How does a binder grip a helical surface where greasy side chains lie among acids and amides? It has to cover the nonpolar patches while compensating polar groups for the water they lose. Our target is the ATP-dependent Clp protease proteolytic subunit from Bacteroides fragilis, and our design is an 83-residue minibinder. All structures and binding effects here are computed estimates awaiting experimental confirmation.

Target: MNAMVLDDVIKSQAGYLNPYILEERQLNVTQLDVFSRLMMDRIIFLGTQIDDYTANTLQAQLLYLDSVDPGKDISIYINSPGGSVYAGLGIYDTMQFISSDVATICTGMAASMASVLLVAGAKGKRSALPHSRVMIHQPMGGAQGQASDIEITAREIQKLKKELYTIIADHSGTSFDKVWADSDRDYWMTAQEAKEYGMIDEVLIKK

Starting binder: GLTKDEKKSQLLIAILRRALRAYRRSKADLERLDTPESRAIYERAKADNEYIYLLVIGFAKIGKATPELKRQADKNIRAAQGR

Predicted starting complex, target first:
């Protein structure tokens, strides 16, 4: 190694005045994909249809992050068409259970059950990108079988409908009766309309 | 009643049980069907089971996990390792 190369090595090692910190950061960064790295910053994603797999992962992430640094905000970025109501209610209940505020950010679409999760973010911490869409509607279902079986399924769907509309009304401040009427069919909102409805607090713009 | 950390452990136990059930069902379906679709479901369920295990191990390292939660996590990873 000549004197110039040795001098470069010394300068490089001087940048490691605290090697423990650098190696910890490099080890954590070099062993993680981008989503795992963002989770270290308490950022998690709902970027797909809501199903049991998605719900299990989000609930585990919420419980873990809340335990590591209780009371610090967790951010969920949402771009989802919705999906399973039961899976979604599991995520919702976990968001309400933990000590940390959950910020919710719509980055494309928050439809159906995903819009319920969007509105369920901590007040003042719910937002959407400018061209995002938010949609509310009644839960969908079907039933086949004997008349009694159809009636049982219909009662359950009506209970879910009331529960979901209550959640939206409570978090948005829009009355239950208005939520009920608007959700009779697909009710699409721009980001600004969603803010006026109370689904979010802020439309994120660059300025 | 239960403490908040005990409630979190109970929630994580339920999450682990769902992940293990999904993994086992998807593995059995892959063995029976052997289609690209059944393989995709199996690979997702396997990855999710392993990922949730790692989160629970992180939860346990901060001293929050009950013995029951640790046992369930061990069950989940042993199944993924074929044990």
């Amino acid at each position: 190694m000549n004197a110039m190369v040795l001098d470069d090595v010394i300068k490089s090692q001087a940048g490691y005045l605290n090697p423990y910190i650098l190696e910890e950061r490099q080890l954590n960064v070099t062993q993680l994909d981008v989503f795992s790295r963002l989770m270290m910053d308490r950022i998690i994603f709902l970027g797909t249809q809501i199903d049991d797999y998605t719900a299990n992962t989000l609930q585990a992430q919420l419980l873990y992050l809340d335990s590591v640094d209780p009371g610090k905000d967790i951010s969920i970025y949402i771009n989802s068409p919705g999906g399973s109501v039961y899976a979604g209610l599991g995520i919702y209940d976990t968001m309400q259970f933990i000590s940390s505020d959950v910020a919710t950010i719509c980055t494309g679409m928050a439809a159906s059950m995903a819009s319920v999760l969007l509105v369920a973010g901590a007040k003042g911490k719910r937002s959407a990108l400018p061209h995002s869409r938010v949609m509310i509607h009644q839960p969908m279902g079907g039933a086949q079988g004997q008349a009694s079986d159809i009636e049982i399924t219909a009662r359950e769907i009506q209970k879910l409908k009331k529960e979901l509309y209550t959640i939206i009304a409570d978090h948005s401040g829009t009355s239950f009766d208005k939520v009920w009427a608007d959700s009779d069919r697909d009710y699409w909102m721009t980001a600004q309309e969603a803010k006026e409805y109370g689904m979010i607090d802020e439309v994120l713009i660059k300025k | 009643g239960l403490t908040k950390d005990e409630k979190k452990s109970q929630l994580l136990i339920a999450i682990l049980r769902r992940a293990l059930r999904a993994y086992r069902r998807s593995k059995a379906d892959l063995e029976r069907l052997d289609t690209p679709e059944s393989r995709a479901i199996y690979e997702r369920a396997k990855a999710d089971n392993e990922y949730i295990y790692l989160l629970v191990i992180g939860f346990a390292k901060i001293g929050k996990a009950t013995p029951e939660l640790k046992r369930q996590a061990d069950k989940n990873i042993r199944a993924a390792q074929g044990r």

Each trial modifies the best design so far, the incumbent.

## Trial 1

Problem: If we change A to L at position 45, D to M at 48 and L to K at 55, does predicted binding suffer?

Solution: Yes, severely, and the starting design stays. No reliable pose emerges. The original L55 nestles among target M39, A60, Q61 and Y64, so burying a charge there is a plausible culprit, though both other substitutions could disturb the fit beside target Y53.

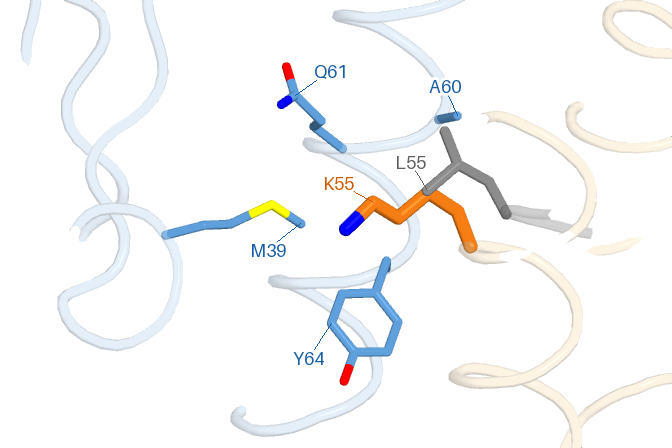
L to K at position 55, with the old side chain gray, the new orange, and target M39, A60, Q61 and Y64 blue. These views use one predicted model apiece and draw its polar contacts as dashes; the text goes by what most predictions agree on, which may be fewer bonds.

## Trial 2

Problem: If the binder carries S to A at position 26, I to E at 41 and K to R at 46, does modelled binding strengthen?

Solution: Yes, and this becomes the incumbent. Where I41 only grazes target Y53, glutamate rests against it and adds a hydrogen bond. The pose shifts, letting binder D48 hydrogen-bond to target N56. Positions 26 and 46 make no lasting contact, so E41 is the likeliest contributor, though it is not tested alone.

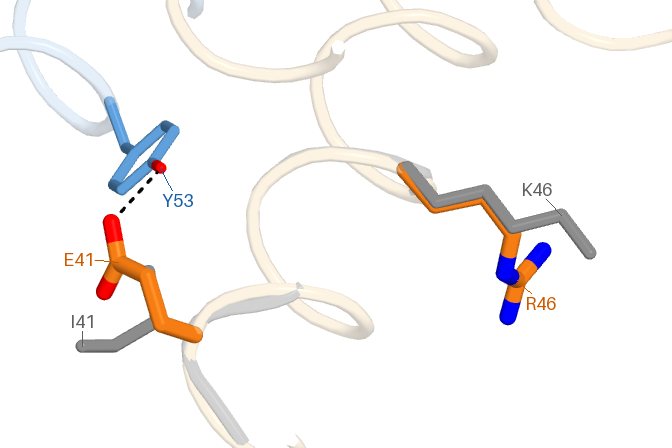
I to E at position 41 and K to R at 46, with target Y53.

## Trial 3

Problem: With K to V at position 7, K to Q at 8 and I to N at 77, is the variant predicted to bind less or more avidly?

Solution: Far less avidly. Q8 hydrogen-bonds to target D66 and S67 but cannot keep lysine's salt bridge to D66, which may be costly. V7 still touches target F97. Position 77 lies off the interface, where asparagine might destabilize the binder's third helix.

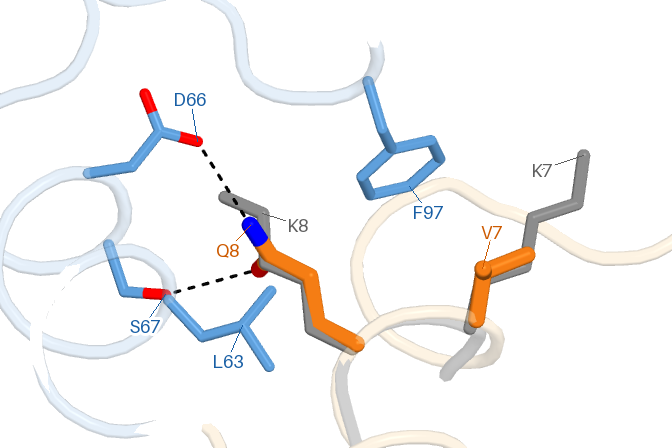
K to Q at position 8 and K to V at 7, with target L63, D66, S67 and F97.

## Trial 4

Problem: Does predicted binding suffer from R to V at position 44, L to M at 54 and L to V at 55?

Solution: No, it roughly holds, and the incumbent stays. V44 gives up the salt bridge to target D51, and the shorter V55 loses target M39 and Q61. M54 newly reaches target L6 and I10, perhaps compensating.

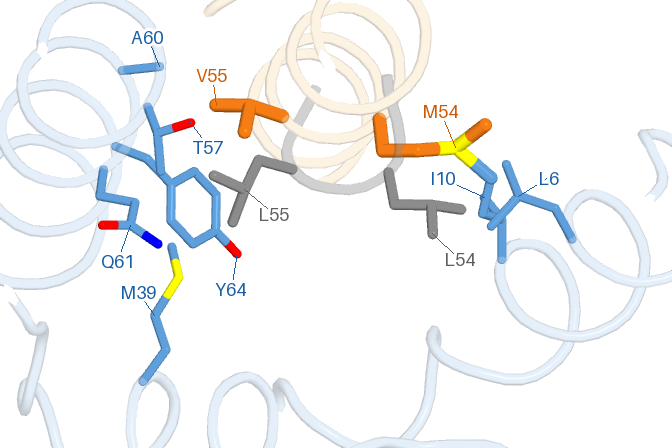
L to V at position 55 and L to M at 54, with target L6, I10, M39, A60, Q61 and Y64.

## Trial 5

Problem: Do A to F at position 22, E to T at 50 and Y to M at 51 strengthen computed binding?

Solution: No, it weakens. F22 spreads across target D52, Y53 and N56, and T50 meets target Q13. Methionine, however, lacks the hydroxyl for Y51's hydrogen bond to target Q61, a loss that may outweigh the added contact.

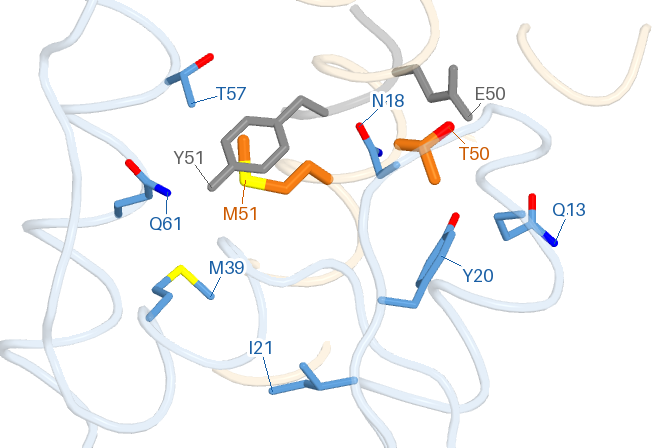
Y to M at position 51 and E to T at 50, with target Q13, T57 and Q61.

## Trial 6

Problem: Should we expect less or more avid binding from R to Q at position 18, A to Q at 19 and G to I at 58?

Solution: Much less avid binding is predicted. R18 hydrogen-bonds to target N56 and Q59, whereas the shorter glutamine scarcely reaches the surface, a likely cause. Q19 leans on target N56 and I58 on target M1, L6, V9 and Y64, without rescuing the design.

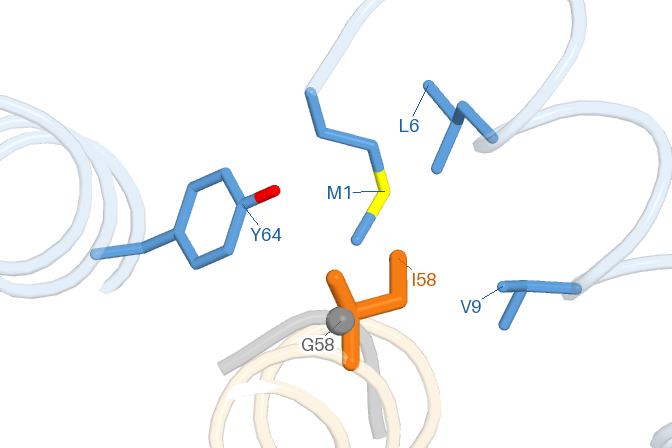
G to I at position 58, with target M1, L6, V9 and Y64.

## Trial 7

Problem: If we change K to R at position 4, I to L at 52 and D to E at 74, does modelled binding suffer?

Solution: No, it improves slightly, and all three carry forward. R4 keeps the hydrogen bond to target F97's backbone but loses that to S99. L52 still meets target N56, and E74 leaves target V5. Binder F59 gains target L63 as the pose shifts, but the contacts offer no clear explanation.

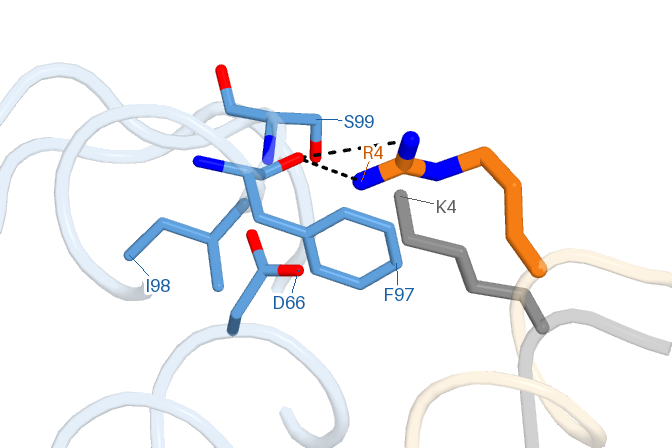
K to R at position 4, with target D66, F97, I98 and S99.

## Trial 8

Problem: With R to L at position 44, L to N at 54 and K to Q at 64, does predicted binding get stronger?

Solution: No, it weakens sharply. L44 keeps target Y53 but cannot pair with D51, while Q64, in a binder loop, still hydrogen-bonds to target S67. Trial 4 tolerates losing that salt bridge, so N54, a poor helix former with no target contact, may share the blame.

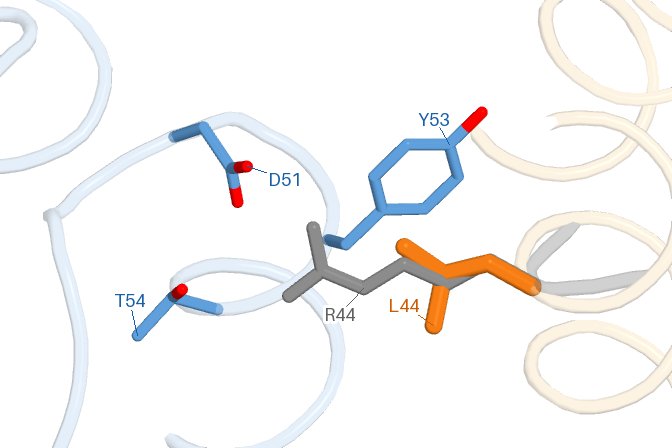
R to L at position 44, with target D51, Y53 and T54.

## Trial 9

Problem: Can you tell whether R to K at position 18, G to Y at 58 and Q to L at 81 make computed binding less or more avid?

Solution: About equally avid, so the incumbent stays. K18 preserves the positive charge, pairing with target D52 and hydrogen-bonding to N56. Y58 reaches target L6, V9, M39, M40 and Y64, and L81 also finds contacts. Binder L55 loses target Q61 and Y64, possibly cancelling those gains.

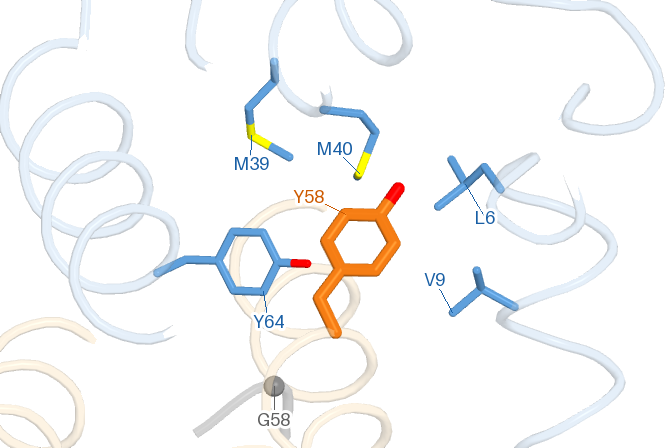
G to Y at position 58, with target L6, V9, M39, M40 and Y64.

## Trial 10

Problem: Do L to I at position 11, L to M at 12 and D to N at 48 hurt predicted binding?

Solution: No, it improves slightly, giving a new incumbent. I11 adds target F97, and M12 adds target L63. Unlike aspartate, asparagine can donate hydrogen bonds as well as accept them: N48 keeps the bond to target N56 and adds T57 and the Y53 backbone. Any of the three may contribute.

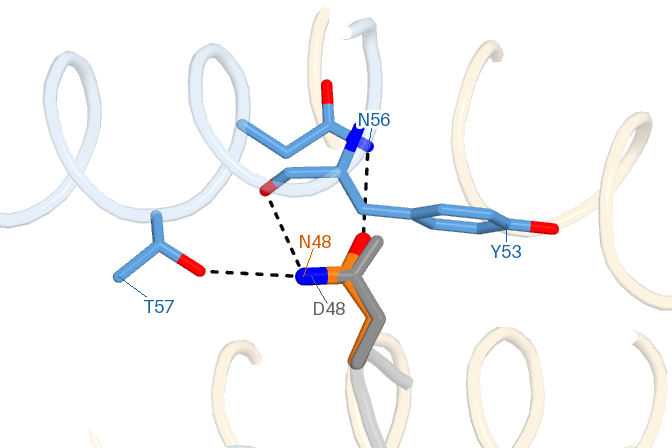
D to N at position 48, with target Y53, N56 and T57.

## Trial 11

Problem: If the binder carries R to K at position 25, Y to F at 51 and F to M at 59, does modelled binding tighten?

Solution: No, it weakens. F51 gains target P19 and E23 but, like methionine earlier, loses the hydrogen bond to Q61. M59 keeps target Y64 while releasing L63 and S67. Either loss could matter; position 25 stays off the interface.

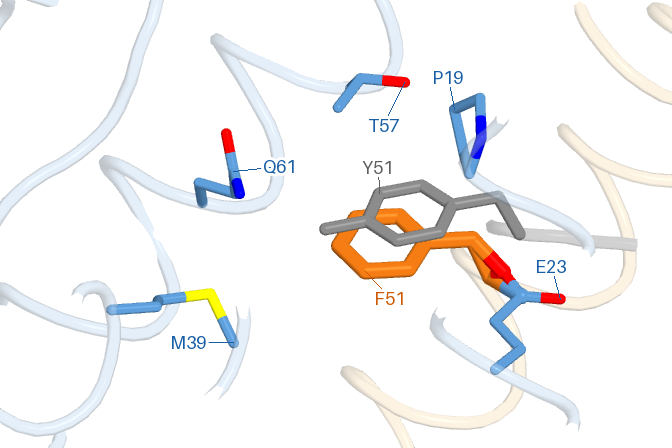
Y to F at position 51, with target P19, E23, T57 and Q61.

## Trial 12

Problem: Is predicted binding less or more avid with R to L at position 18, A to D at 47 and L to F at 55?

Solution: Less avid. Nonpolar L18 abandons the hydrogen bonds to target N56 and Q59, probably at a cost. The bulkier F55 trades target M39 for F35 and L38, and D47's backbone bonds to target Y20; their separate effects are unknown.

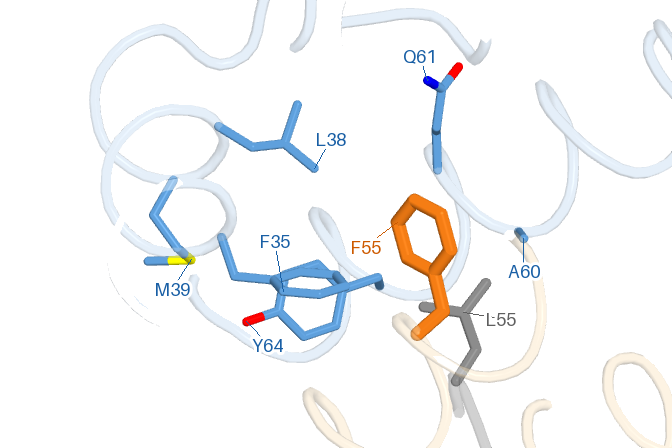
L to F at position 55, with target F35, L38, M39, A60, Q61 and Y64.

## Trial 13

Problem: If we change M to V at position 12, E to Q at 43 and R to F at 44, does computed binding suffer?

Solution: Yes, it does. The shorter V12 loses target A60, and F44 lies against target Y53 with no charge to offer D51. Position 43 makes no lasting contact, leaving those losses as the likelier causes.

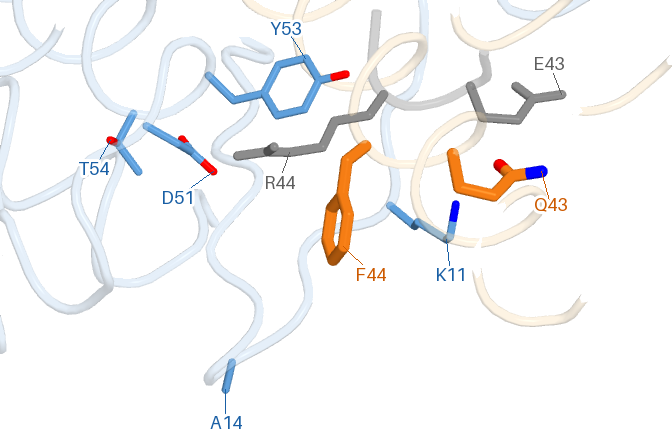
R to F at position 44 and E to Q at 43, with target D51, Y53 and T54.

## Trial 14

Problem: Do N to Q at position 48, F to M at 59 and E to L at 74 strengthen predicted binding?

Solution: No, it is about the same, and the incumbent stays. Q48 reproduces asparagine's hydrogen bonds to target Y53, N56 and T57, suggesting either amide serves. M59 loses target L63 but here keeps Y64 and S67, while L74 stays clear of the target.

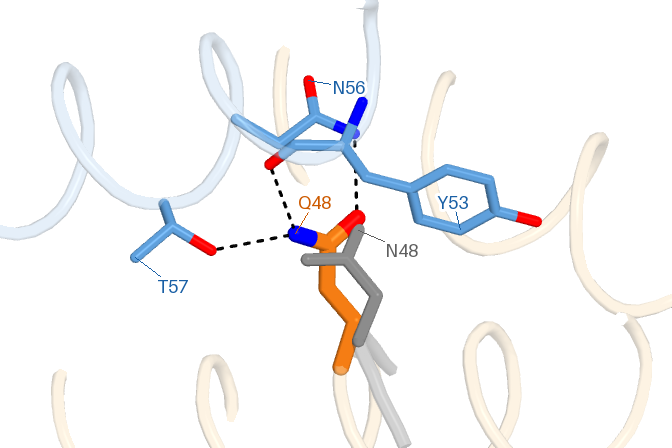
N to Q at position 48, with target Y53, N56 and T57.

## Trial 15

Problem: With K to N at position 8, R to M at 44 and A to G at 45, is modelled binding less or more avid?

Solution: Less avid. N8 still hydrogen-bonds to target D66 and S67, and M44 touches target Y16 and Y53, but the salt bridges to D66 and D51 disappear. G45 only brushes target Y53. Lost charge pairing and a more flexible helix may both contribute.

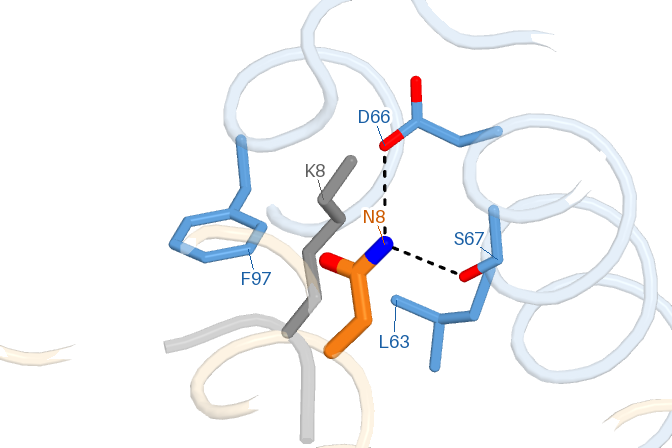
K to N at position 8, with target L63, D66, S67 and F97.

## What this target wants

The best design comes from trial 10 and also carries the substitutions of trials 2 and 7. Its predicted binding is far better than the start's, and its interface is confidently modelled.

Final binder: GLTRDEKKSQIMIAILRRALRAYRRAKADLERLDTPESRAEYERARANNEYLYLLVIGFAKIGKATPELKRQAEKNIRAAQGR

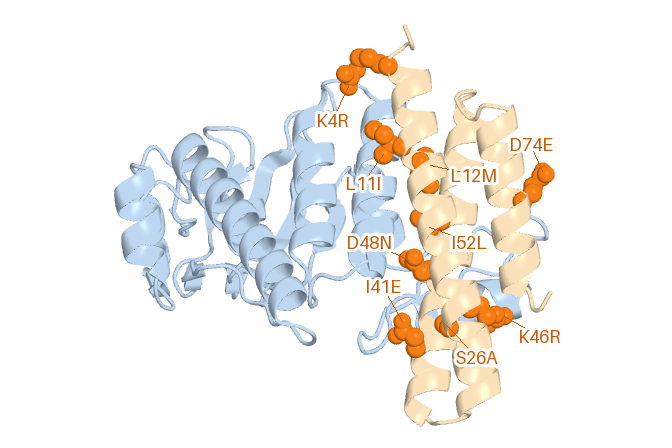
The final complex, with the target pale blue, the binder pale orange and side chains that differ from the start as orange spheres.

The predictions favor two helices presenting a nonpolar center with charged ends. Binder I11, M12, L55, F59 and I62 together cover target M39, A60, L63, Y64, V68 and F97. At one end, positive side chains at binder positions 4 and 8 pair with target D66. At the other, binder R44 pairs with target D51, while binder A22, E41 and A45 surround target Y53, with the glutamate hydrogen-bonding to it.

For target N56, T57, Q59 and Q61, the predictions favor hydrogen-bonding partners: a long positive side chain at binder position 18, an amide at 48 and tyrosine at 51.

They disfavor designs with lysine at 55, neutral residues at 8 or 18, no hydroxyl at 51 or, usually, a nonpolar residue at 44. Extra contacts toward the target's N-terminal region bring no evident gain. Because every substitution is tested alongside others, each preference remains an inference.